Interviewer: A proline sits in a loop between helices at our site on the target, a DUF2293 domain-containing protein from Brevundimonas.

The target reads: MARRRKRKRSTFSEVEVREHISRHHQTCPAEFADAYALRIASRTWDPPTTLGHAVGLTIQNDVRHRFTDYDRLLRVPGLTRDEARLIVAGDVRSITRRWEEAG

The starting nanobody reads: QVQLQESGGGLVQAGESLRLSCAASGGTSSIDVMGWFRQAPGKEREFVASIVPKYNFTYAMDFVKGRFTISRDNSKNTLYLQMNSLKPEDTAVYYCAAIVFLRGPGSPDVEYYWGQGTQVTVSS

How do they meet?

Designer: That proline, P77, rests against the binder's framework F47. The binder's CDR2 reaches target residues including D69, L79, E83 and I87, while CDR3 covers the stretch from D69 to V76. All structures and binding outcomes here are computed, not measured. Numbering is sequential along each chain, not by an antibody scheme, and every edit is to the binder.

Interviewer: How's binding affected by F to Y at position 57 with L to G at 102?

Designer: It isn't, really, in the prediction, so the starting design remains the incumbent. In CDR2, Y57 keeps the ring's packing and adds a hydrogen bond to target E83. In CDR3, position 102 still only grazes target R72, while P108 loses its contacts with target D71 and R75. Gain and loss may cancel.

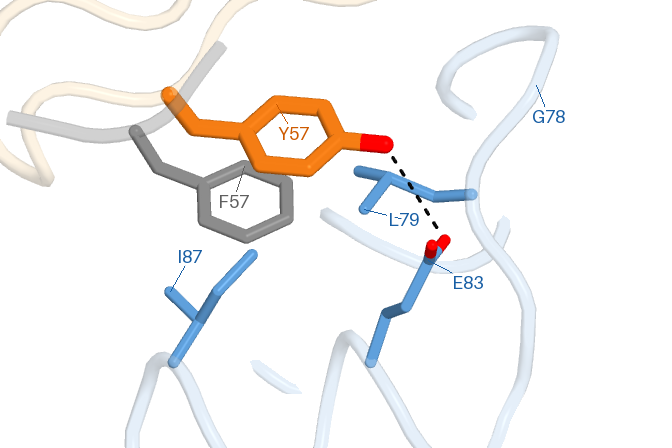
F to Y at position 57, with the old side chain gray, the new one orange, and target G78, L79, E83 and I87 blue. These views use one predicted model apiece and draw its polar contacts as dashes; the text follows the consensus of the predictions, so the two can differ.

Interviewer: True or false: F to Q at position 101 with V to K at 110 loosens binding.

Designer: True, it's predicted to bind far less tightly, with no reliable pose. In CDR3, F101 lies against target D69, R72, L73 and V76, and V110 against R75. Losing the ring or putting lysine beside arginine could each be responsible.

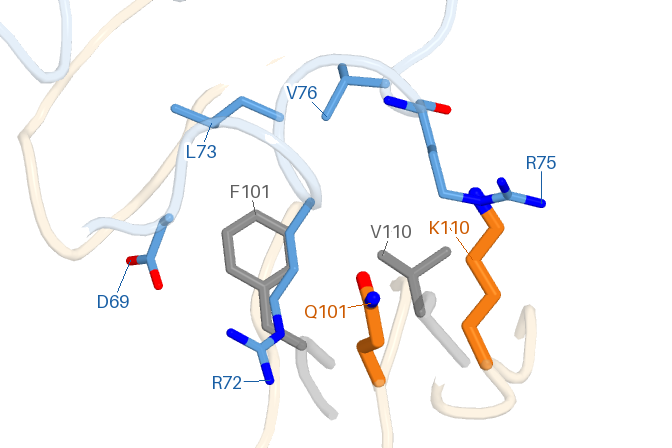
F to Q at position 101 and V to K at 110, with target D69, R72, L73, R75 and V76.

Interviewer: Is a candidate with F to Y at position 57, G to P at 104 and V to I at 110 the better binder?

Designer: Yes, predicted better, and it becomes the incumbent. Y57 trades packing against target E83 for a hydrogen bond. The larger I110 reaches target R72 as well as R75, and P104 brushes R72, perhaps stiffening CDR3. The credit can't be divided.

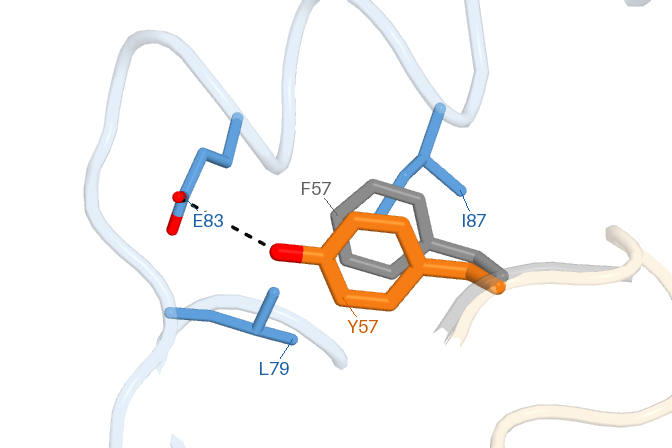
F to Y at position 57, with target L79, E83 and I87.

Interviewer: Tell me whether V to D at position 52, Y to W at 55 and Y to R at 57 affect binding.

Designer: They seem to: predicted binding weakens greatly. W55 lacks tyrosine's hydrogen bonds to target D69 and D91, though it finds I87's backbone. R57 gives up packing on target L79 and I87, and binder K54 loses its salt bridge to D69. D52 also puts a charge near a hydrophobic surface.

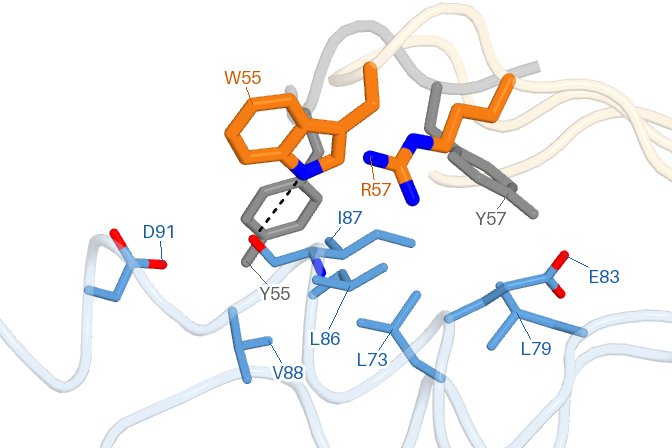
Y to R at position 57 and Y to W at 55, with target residues including L79, E83, I87 and D91.

Interviewer: Are Y to F at position 55 and F to L at 101 likely to make the binder stickier?

Designer: No, it's predicted to be much less sticky, and its placement is uncertain. Both edits look conservative, but one removes a hydrogen-bonding hydroxyl and the other a broad, flat packing surface.

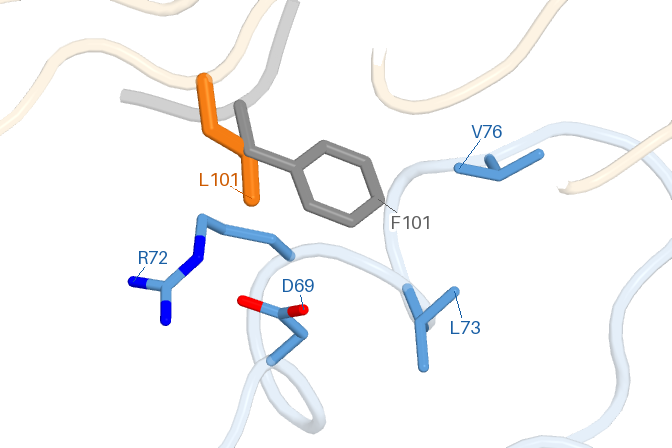
F to L at position 101, overlaid on the earlier pose, with target D69, R72, L73 and V76.

Interviewer: Are Y to R at position 59, F to M at 101 and D to Y at 109 harmful or helpful?

Designer: Very harmful, by prediction. R59 in CDR2 gains a salt bridge to target E83 and a hydrogen bond to G78's backbone. But M101 misses target V76, and Y109 forfeits the salt bridge to R75. Those CDR3 losses probably outweigh the gains.

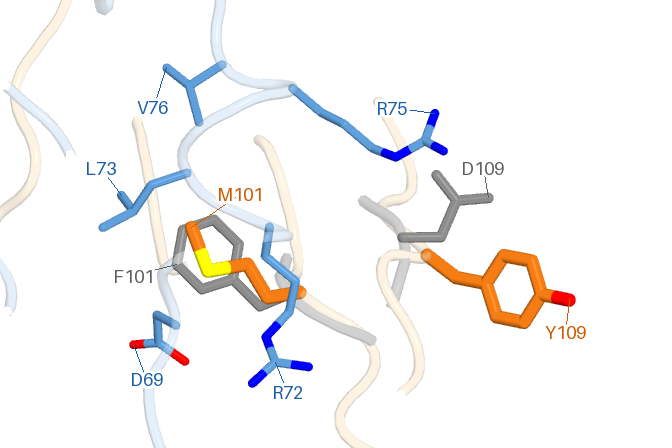
F to M at position 101 and D to Y at 109, with target D69, R72, L73, R75 and V76.

Interviewer: How's binding affected by Y to M at position 57 alone?

Designer: Negatively, the prediction says. Methionine keeps target I87 but loses L79 and the hydrogen bond to E83, while binder Y59 shifts from G78 to L79. Tyrosine apparently suits this patch by serving both its hydrophobic and acidic parts.

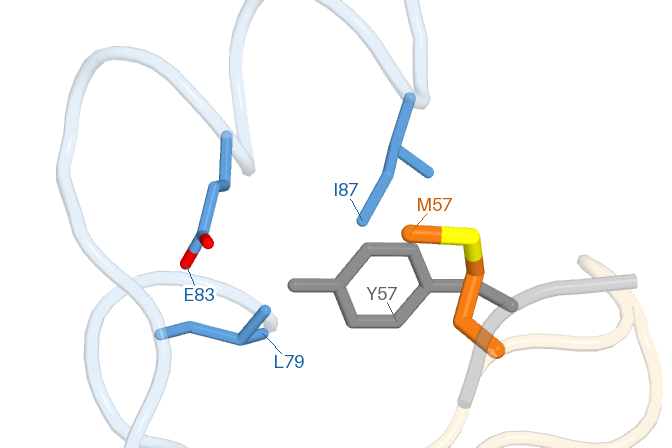
Y to M at position 57, with target L79, E83 and I87.

Interviewer: True or false: a candidate with Y to I at position 55, Y to M at 57 and F to Q at 101 binds less tightly than the incumbent.

Designer: True, far less tightly as modelled. No dependable pose emerges, plausibly because both CDR2 and CDR3 lose interface rings.

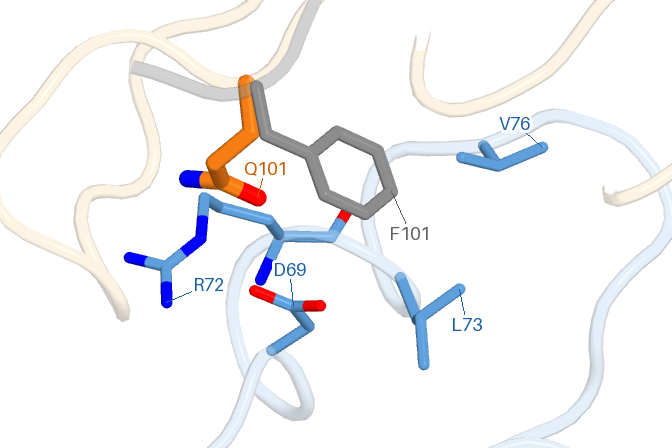
F to Q at position 101, overlaid on the earlier pose, with target D69, R72, L73 and V76.

Interviewer: Do Y to V at position 55, F to I at 101 and P to F at 104 give a better binder?

Designer: No, predicted much worse, with no settled placement. The new side chains are all hydrophobic, which suggests greasiness alone can't replace the old shapes and hydrogen bonds.

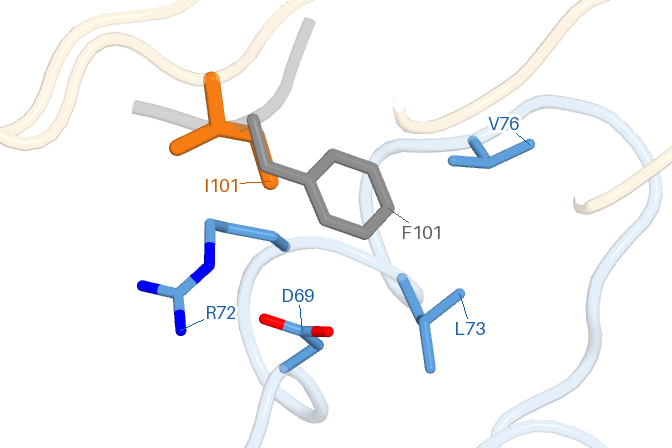
F to I at position 101, overlaid on the earlier pose, with target D69, R72, L73 and V76.

Interviewer: Tell me whether T to P at position 58 affects binding.

Designer: It seems to: predicted binding improves, making this the incumbent. Neither residue holds onto the target, but their CDR2 neighbours gain. V52 now packs against target L73, and Y59 reaches L79 and hydrogen-bonds to P77's backbone. Proline restricts the backbone, which may position those neighbours better.

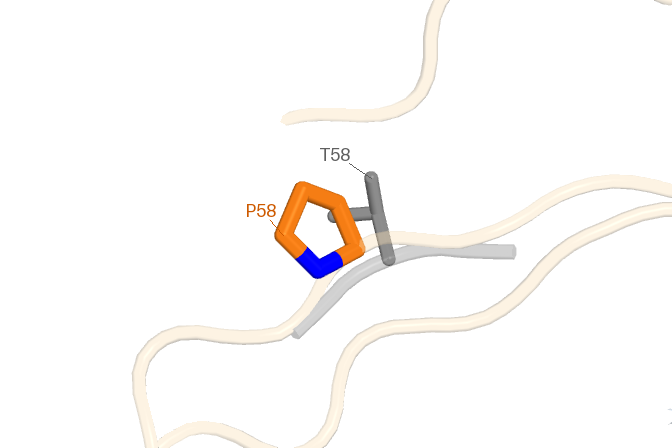
T to P at position 58, with no target residue close enough to draw.

Interviewer: Are Y to R at position 57, R to K at 103 and P to T at 104 likely to make it stickier?

Designer: No, expect it to be far less sticky. R57 only skims target E83 and L86, despite a charge that should suit E83. In CDR3, K103 keeps the salt bridge to target D69 but stops packing against R72, and T104 makes no lasting contact.

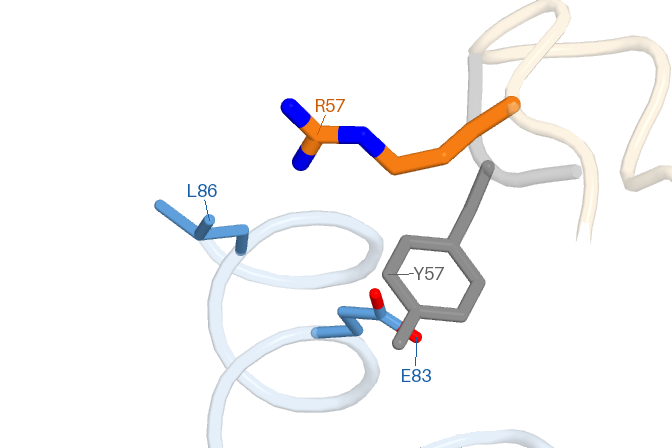
Y to R at position 57, the old binder overlaid on the new pose, with target E83 and L86.

Interviewer: Harmful or helpful: V to A at position 52, Y to I at 57 and R to K at 103?

Designer: Very harmful in the prediction, which offers no trustworthy pose. Alanine may be too short for target L73, and isoleucine's side chain can't hydrogen-bond to E83, but no edit is isolated.

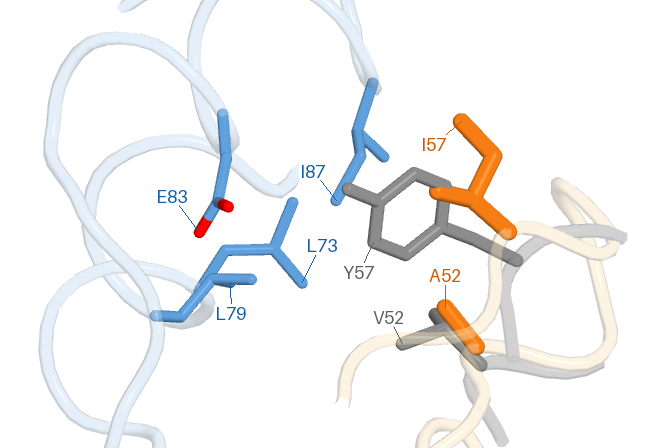
Y to I at position 57 and V to A at 52, with target L73, L79, E83 and I87.

Interviewer: How's binding affected by L to F at position 102 with Y to S at 112?

Designer: Very negatively, as computed. The old CDR3 residues merely brush target R72 and P77, so their contacts explain little. The cost may be indirect: despite some gains elsewhere, binder V52 loses target L73, Y57 loses L79, and Y59 loses its bond to P77.

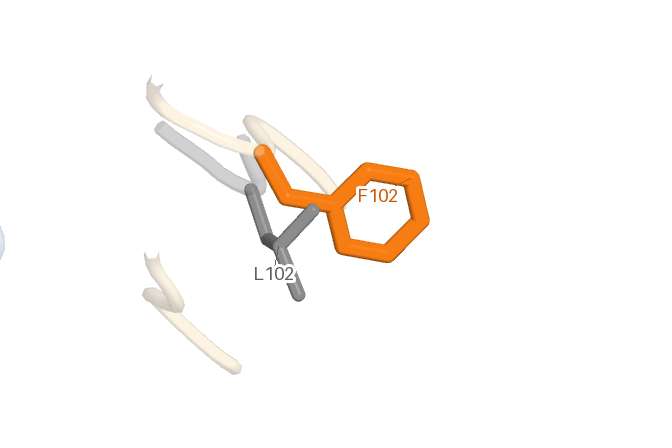
L to F at position 102, with no target residue close enough to draw.

Interviewer: True or false: V to L at position 52 with L to Y at 102 loosens binding.

Designer: False; this candidate is predicted to bind more tightly and becomes the incumbent. The longer L52 spans target L73 and I87, while Y102 still just grazes R72. Binder Y55 loses its bond to target D91, and P108 its packing on D71. Fuller hydrophobic packing may compensate, though either edit could contribute.

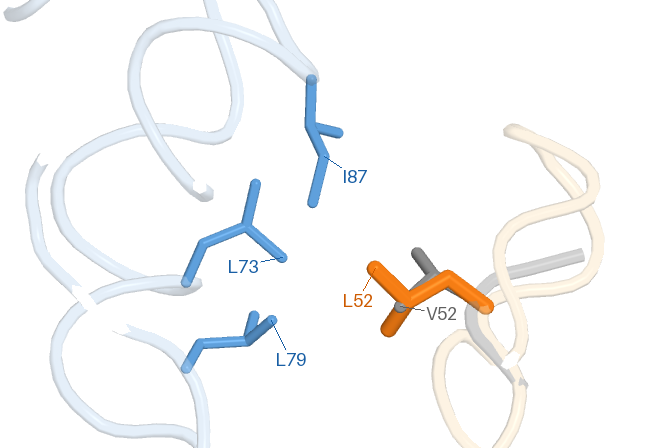
V to L at position 52, with target L73, L79 and I87.

Interviewer: Do Y to M at position 57 and D to W at 109 give a better binder?

Designer: No, predicted much worse, despite new backbone hydrogen bonds elsewhere. M57 again holds only target I87, and uncharged tryptophan can't replace the salt bridge to R75.

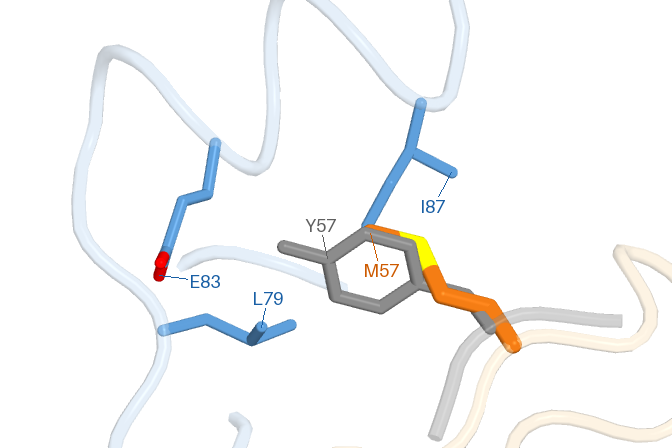
Y to M at position 57, with target L79, E83 and I87.

Interviewer: Tell me whether Y to R at position 59, F to S at 101 and I to V at 110 affect binding.

Designer: They seem to: predicted binding weakens sharply, leaving no credible pose. The edits remove the ring lying along the target's proline loop and shrink two side chains that rest on its R72, probably undermining both regions.

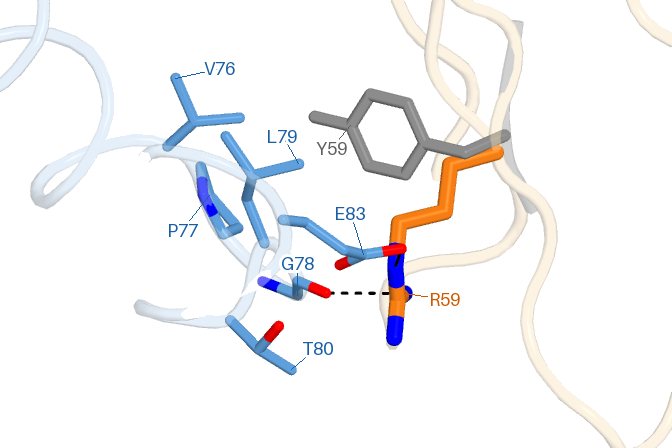
Y to R at position 59, with target V76, P77, G78, L79, T80 and E83.

Interviewer: Which design comes out best?

Designer: The incumbent carrying L52, Y57, P58, Y102, P104 and I110, predicted to bind far better than the start, with a confidently modelled interface.

It reads: QVQLQESGGGLVQAGESLRLSCAASGGTSSIDVMGWFRQAPGKEREFVASILPKYNYPYAMDFVKGRFTISRDNSKNTLYLQMNSLKPEDTAVYYCAAIVFYRPPGSPDIEYYWGQGTQVTVSS

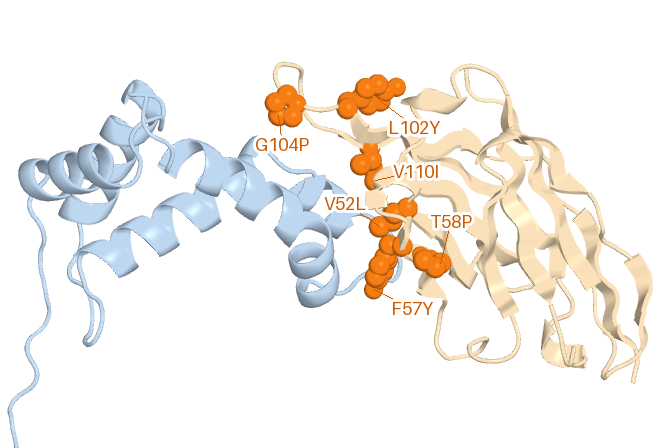
The final complex, target pale blue and binder pale orange, with side chains that differ from the start as orange spheres.

Interviewer: So what does this target want from a binder?

Designer: The predictions favor hydrophobic packing edged with matched polar groups. In CDR2, that means leucine at 52 against target L73 and I87, and tyrosines at 55, 57 and 59, hydrogen-bonding to target D69, E83 and the P77 backbone respectively. Proline at 58 seems to help indirectly. In CDR3, they favor phenylalanine at 101 across the target's D69 to V76 stretch, and isoleucine at 110 against R72 and R75. Binder K54 and R103 pair with target D69, and binder D109 with R75, while the binder's F37, F47 and Y112 gather around P77.

They favor avoiding methionine at 57, which hurts on its own. Every candidate replacing Y55, F101 or D109 also fares far worse, though always alongside other edits, so the safer course is to keep those rings and that negative charge.